User: Which surface of ACP dehydratase, from a Pseudomonadota bacterium, does this minibinder cover?

Target: MPADNILHTNDTIPDLPCSVLKLVPQRPPMLLVDRLLSRDLAANFSVVEASVPIDGIFVEQGRELLPEYFVELVAQAMAAVNGYDGLVAGKDAGRGFLVGINDFSWHGTAALNESLRIELKKTFEFGPVTVMAGQVFNGAGQVLARGEIKAWEGK

Starting binder: MTDEELEEYVESVVEEIAKTNPELAESAKHFYRTIKMVDKGGSGKKIKLNKKNMLRIMEAFLEAQ

Here is the predicted structure of the unmutated complex.
């Protein structure tokens, strides 16, 4: 390896869709997001995929999905997008720090093991601060939750 | 239960989990911080800090360690 100058090619940007495991620091049982499906930098738009857990921290006795699930879900989805953007920019993934959540609301619930789509759109960026509007959709395209997530991206 | 009592409980849970599973303890701490950030203003249905749900979730973290 010493004579080979591959440091400039060591930045691997995963093809999408990709697993979020290299994009976010969370791990089971706290990891809620599965894949980053798409990232459109020009449109400031991204799609994340998740499966609703059938048990664990947010599922009471296998019966009820606690609504706090949706807050964490959107936060982890934003972390995945920020992690991906970090890799594209030649930085380490997972550099973001959550600093605020505004206007969060939910409009329904999800079935256990249901596949969910989380759409994220960057609505504001100034210095190290990024704000994304997040929406959670079920398979029928119904909005289950939404909110604004604010992150501080370290330098 | 007061906000202060909830915070003390969460801190005790995080400390207990950290003895056996530091990574899970960080997850619990980070989650509590995330939920506390939920804005109470604006319109529509909102997820407000629900102390009963927080107790259930912290117990689930303890069981997962």
């Amino acid at each position: 390896m010493p004579a080979d100058n591959i440091l400039h090619t060591n930045d691997t940007i995963p093809d999408l869709p990709c697993s979020v495991l290299k994009l976010v620091p969370q791990r089971p049982p706290m990891l809620l997001v599965d894949r980053l499906l798409s990232r459109d930098l020009a449109a400031n738009f991204s799609v994340v995929e998740a499966s609703v857990p059938i048990d664990g921290i947010f599922v009471e006795q296998g019966r009820e999905l606690l609504p706090e699930y949706f807050v964490e879900l959107v936060a982890q989805a934003m972390a995945a997008v920020n992690g991906y953007d970090g890799l594209v920019a030649g930085k380490d993934a997972g550099r973001g720090f959550l600093v605020g959540i505004n206007d969060f609301s939910w409009h329904g619930t999800a079935a256990l093991n249901e596949s969910l789509r989380i759409e994220l759109k960057k609505t504001f960026e100034f210095g190290p601060v990024t704000v994304m509007a997040g929406q959670v959709f079920n398979g029928a395209g119904q909005v289950l939750a939404r909110g604004e997530i604010k992150a501080w991206e370290g330098k | 239960m007061t906000d202060e009592e909830l915070e003390e409980y969460v801190e005790s849970v995080v400390e207990e989990i950290a003895k056996t599973n530091p990574e899970l303890a960080e997850s619990a701490k980070h989650f509590y911080r995330t939920i506390k950030m939920v804005d109470k203003g604006g319109s529509g249905k909102k997820i407000k800090l629900n102390k009963k749900n927080m107790l259930r979730i912290m117990e689930a973290f303890l069981e997962a360690q």

Model: Its second and third helices and their connecting loop cover a hydrophobic patch around target M30, I57 and F58, a helix bearing E68 and V71, and the stretch from L98 to W106. Structures and outcomes here are computed predictions, not measurements.

User: The first candidate has E23Q and K45R. E23 grazes target R27, and K45 makes a backbone hydrogen bond to target S105. What affinity change is expected?

Model: None to speak of, so the starting design remains the incumbent, the best so far. Q23 meets target R27 and hydrogen-bonds to the target's P25 backbone, while R45 loses the S105 bond. These changes may cancel.

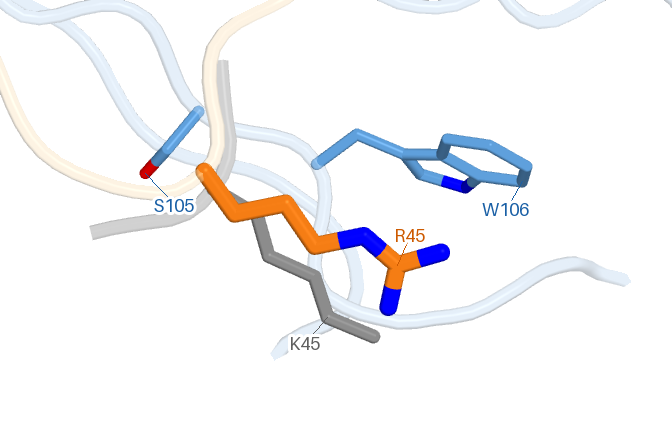
K45R near target S105 and W106, with the old side chain gray, the new one orange and target residues blue. Throughout, dashed lines are the polar contacts of just the one model drawn; the description keeps to bonds found in a majority of the models.

User: R33 brushes target F97 and L98, and I47 rests on target F104 and W106. Do R33Y and I47A improve affinity?

Model: Yes, predicted affinity improves, and both carry forward. Y33 has no steady contact. A47 keeps both neighbours and adds a backbone hydrogen bond with target F104, which binder V38 now touches too. Alanine may let the loop settle closer, though neither replacement is tested alone.

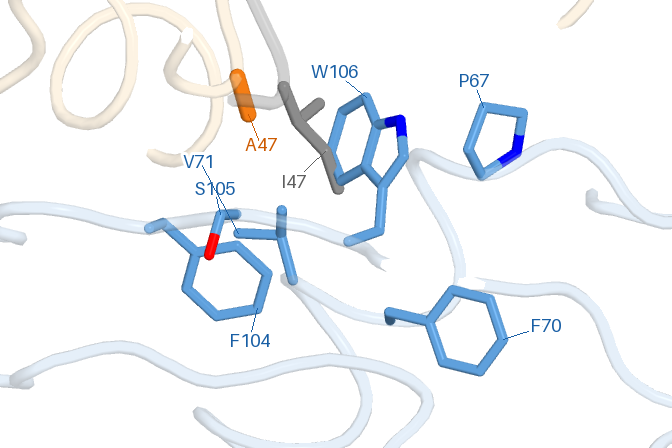
I47A with target P67, V71, F104 and W106.

User: Binder I57, in helix three, contacts target F58, L66 and E68. Categorise I57N.

Model: Strongly affinity-reducing in the prediction, with no reliable binding arrangement emerging. A polar amide probably suits this largely hydrophobic spot poorly.

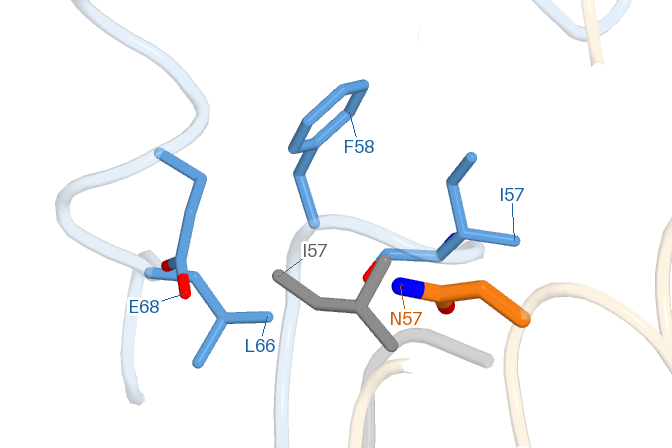
Binder I57N with target I57, F58, L66 and E68.

User: M37 lies along the target strand from L98 to I101. Does M37F enhance binding?

Model: No, it reduces predicted binding. F37 touches the same residues, so the contacts offer no explanation; the rigid ring may fit less well.

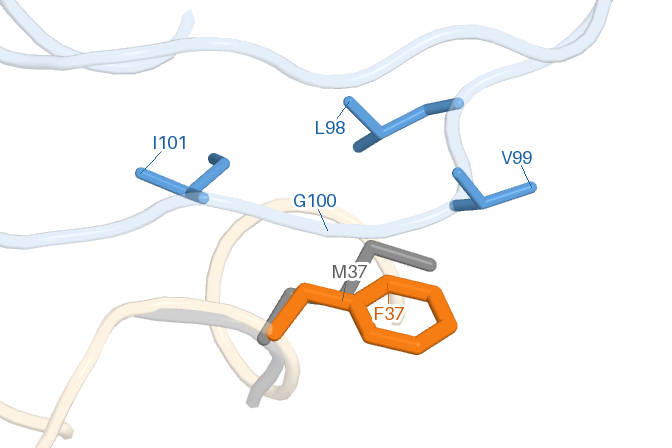
M37F beside target L98 to I101.

User: What is expected from M37L, on that same strand, together with N53D? N53 hydrogen-bonds to target E68.

Model: A decrease in predicted affinity. L37 keeps the strand contacts, but D53 loses the hydrogen bond and sits near target E60 and E68, suggesting charge repulsion. Binder V38 also leaves target F104.

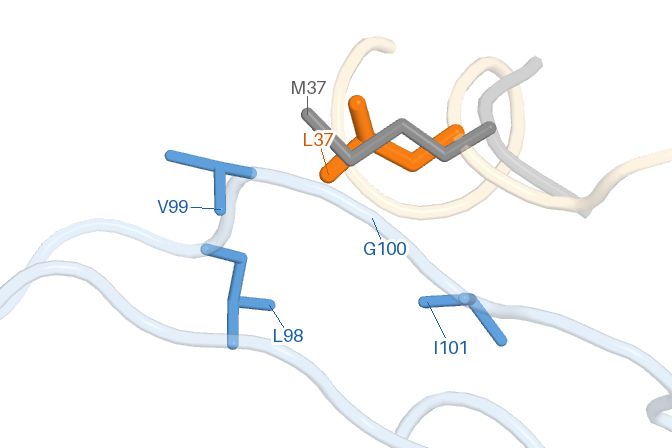
M37L beside target L98 to I101.

User: Does affinity improve with M37A, again on the strand, plus A47F, where alanine touches target F104 and W106?

Model: No, modelled affinity drops. A37 gains a backbone bond with target I101 but covers less of the strand. F47 reaches target E68 and V71 but loses its backbone bond with F104. Either loss could matter.

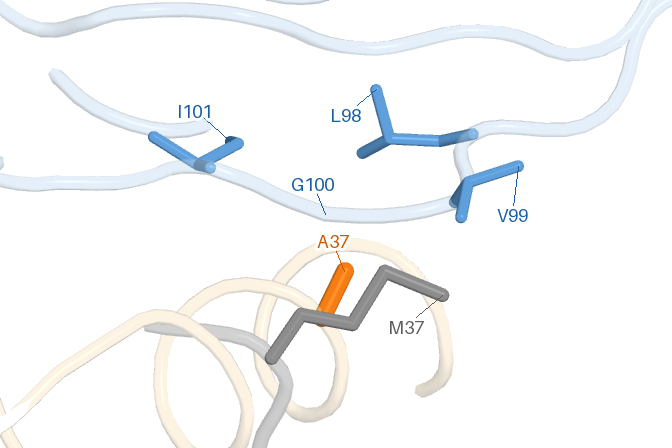
M37A beside target L98 to I101.

User: Categorise R56L with I57K. R56 forms a salt bridge with target E60, and binder I57 sits against target F58, L66 and E68.

Model: Predicted to be strongly affinity-reducing. L56 has no lasting contact, and K57 takes over the salt bridge while leaving target F58. The binder shifts, pulling its I35 off target E68 and V71. Losing the hydrophobic anchor at 57 is a likely cause.

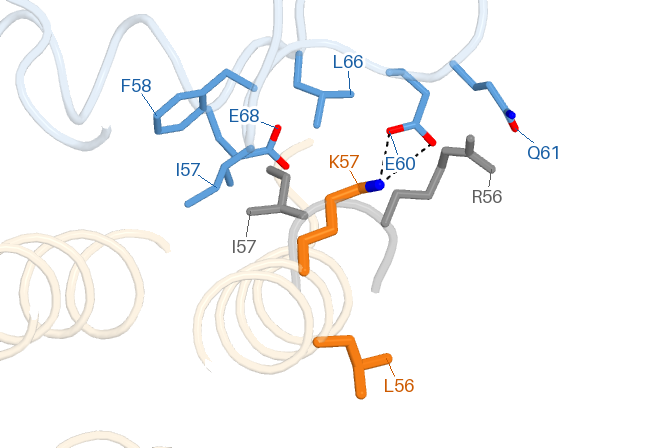
R56L and I57K with target F58, E60, L66 and E68.

User: Does M37L alone, replacing the methionine along target L98 to I101, enhance binding?

Model: Yes, it enhances predicted binding and joins the incumbent. The neighbours are unchanged, so the reason is uncertain; less flexible leucine may settle at a lower cost. This points to N53D as the liability in the earlier pair.

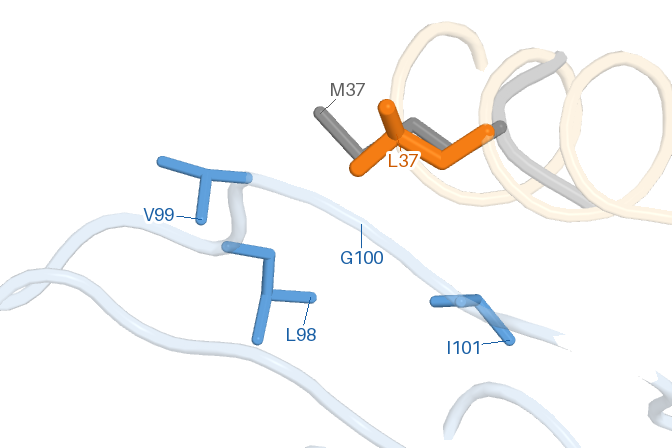
M37L beside target L98 to I101.

User: F31, in helix two, touches target M30, F58 and E68. What change is expected from F31L?

Model: A decrease in computed affinity. L31 touches target F58 and E72 but misses M30 and E68, and binder I35 loses target V71. The broad ring probably fills this space better.

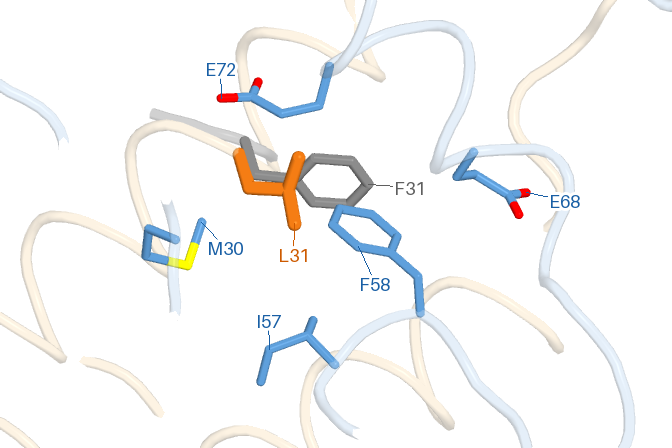
F31L with target M30, F58, E68 and E72.

User: I35 rests on target E68 and V71, and N53 hydrogen-bonds to that glutamate. Do I35R and N53S improve affinity?

Model: No, predicted affinity drops. Both new side chains only graze target E68, and arginine forms no salt bridge. Lost packing and the lost bond apparently outweigh a new hydrogen bond from binder Y33 to the target's L98 backbone.

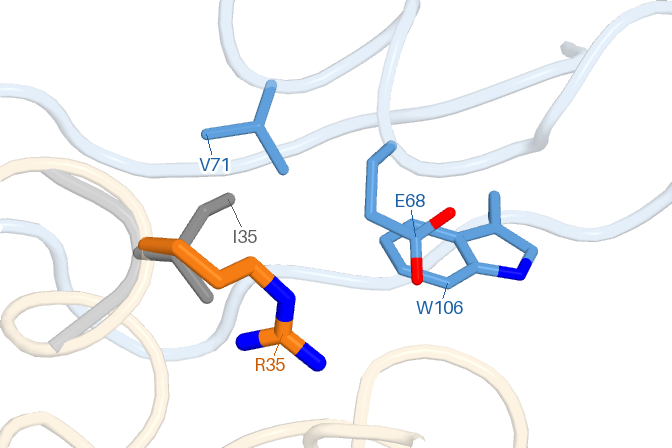
I35R with target E68, V71 and W106.

User: Categorise N50D with A60Y. N50 skims target E68, and A60 touches target I57.

Model: Affinity-reducing, as modelled. D50 remains marginal, while Y60 adds target G56. The binder shifts, and its loop gains contact with target P67 but loses backbone bonds with D103 and F104, which may explain the decline.

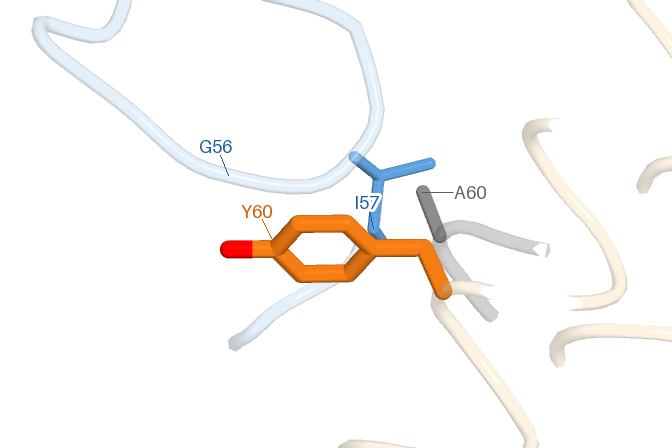
A60Y with target G56 and I57.

User: In helix two, T34 touches target L98, and V38 touches target V71 and I101. Do T34Y and V38A enhance binding?

Model: Yes, they enhance predicted binding, and both are kept. Y34 spans target A75, L98 and I101, while A38 retains only I101. Binder Y33, G42 and G44 gain hydrogen bonds to target L98, N102 and D103, respectively. Alanine may make room for the ring one turn away, but their contributions are not separated.

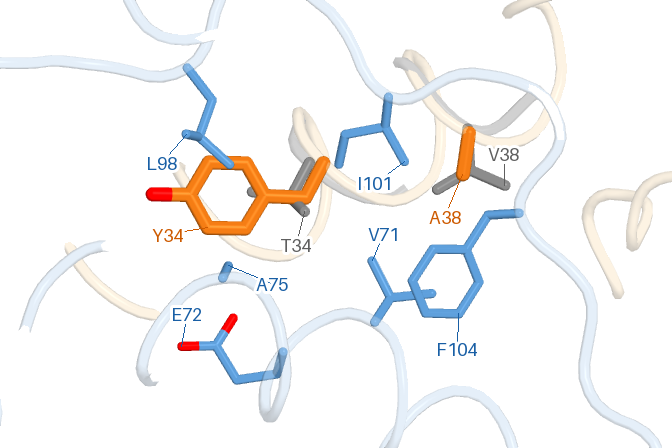
T34Y and V38A with target V71, A75, L98 and I101.

User: K46 leans on target D103, and R56 pairs with target E60 and touches L66. What is expected from K46G with R56K?

Model: No real change in predicted affinity, so the incumbent stays. K56 preserves the salt bridge, suggesting either positive residue serves. G46 makes little contact, and binder G42 and G44 lose their bonds without evident cost.

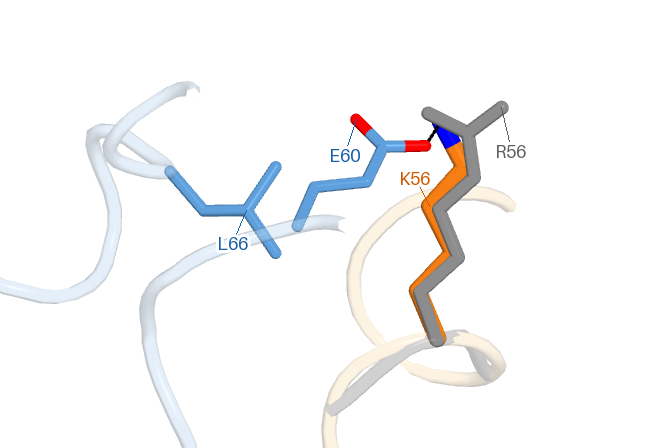
R56K with target E60 and L66.

User: G41 shares a backbone hydrogen bond with target D103, and F61 covers target M30 and I57. Do G41S and F61Y improve affinity?

Model: No, predicted affinity drops sharply. S41 touches target N102 but loses the D103 bond, and Y61 loses target M30. Binder Y34 also leaves target I101. The loop may need glycine's flexibility, or the hydrophobic patch may disfavor a hydroxyl.

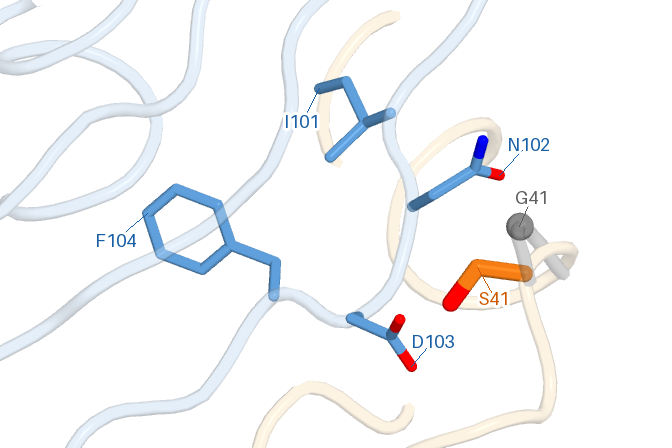
G41S beside target I101 to F104.

User: Categorise S27A, where serine touches target M30.

Model: Affinity-neutral in the model, and not adopted. Alanine keeps that contact, so the hydroxyl seems dispensable.

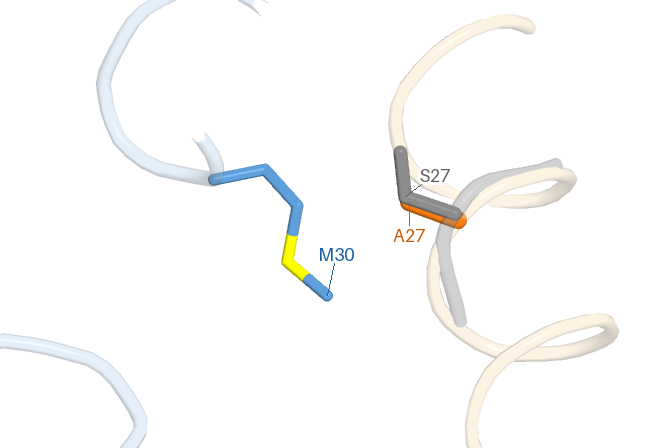
S27A with target M30.

User: Does A60K, replacing the alanine against target I57, enhance binding?

Model: No, predicted binding is essentially unaltered, and the incumbent stands. K60 keeps the contact and hydrogen-bonds to the target's V59 backbone, a bond perhaps too exposed to add much.

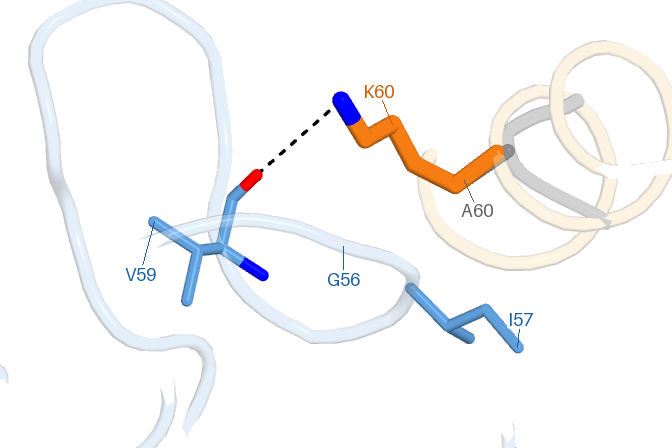
A60K with target G56, I57 and V59.

User: Which design is best overall, and what does this target want?

Model: The incumbent, with R33Y, T34Y, M37L, V38A and I47A, is predicted to bind far better than the start.

Final binder: MTDEELEEYVESVVEEIAKTNPELAESAKHFYYYIKLADKGGSGKKAKLNKKNMLRIMEAFLEAQ

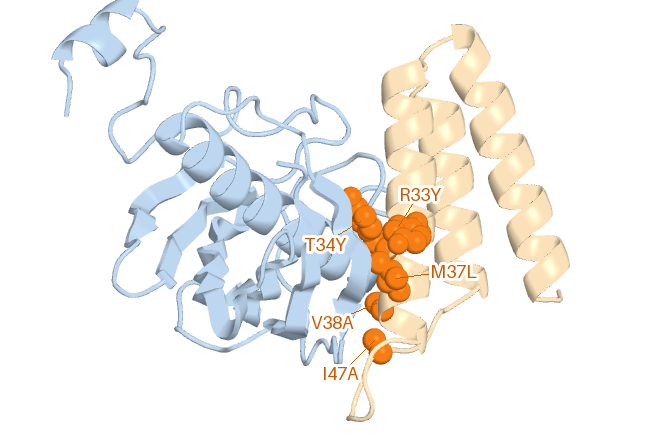
The final complex, with the target pale blue, the binder pale orange and the changed side chains as orange spheres.

The predictions favor hydrophobic anchors: binder F31 and I57 against target F58, and leucine at 37 along the L98 to I101 strand. Paired replacements also support Y34 with a small residue at 38, and keeping I35 and F61.

In the loop, they favor G41 and A47, whose backbones bond to target D103 and F104. Near the acidic residues, they favor neutral N53 facing target E68 and a positive side chain at 56 facing target E60.

They argue against a polar or charged residue at binder 57, a negative charge at 53, phenylalanine at 37, and shrinking F31 to leucine.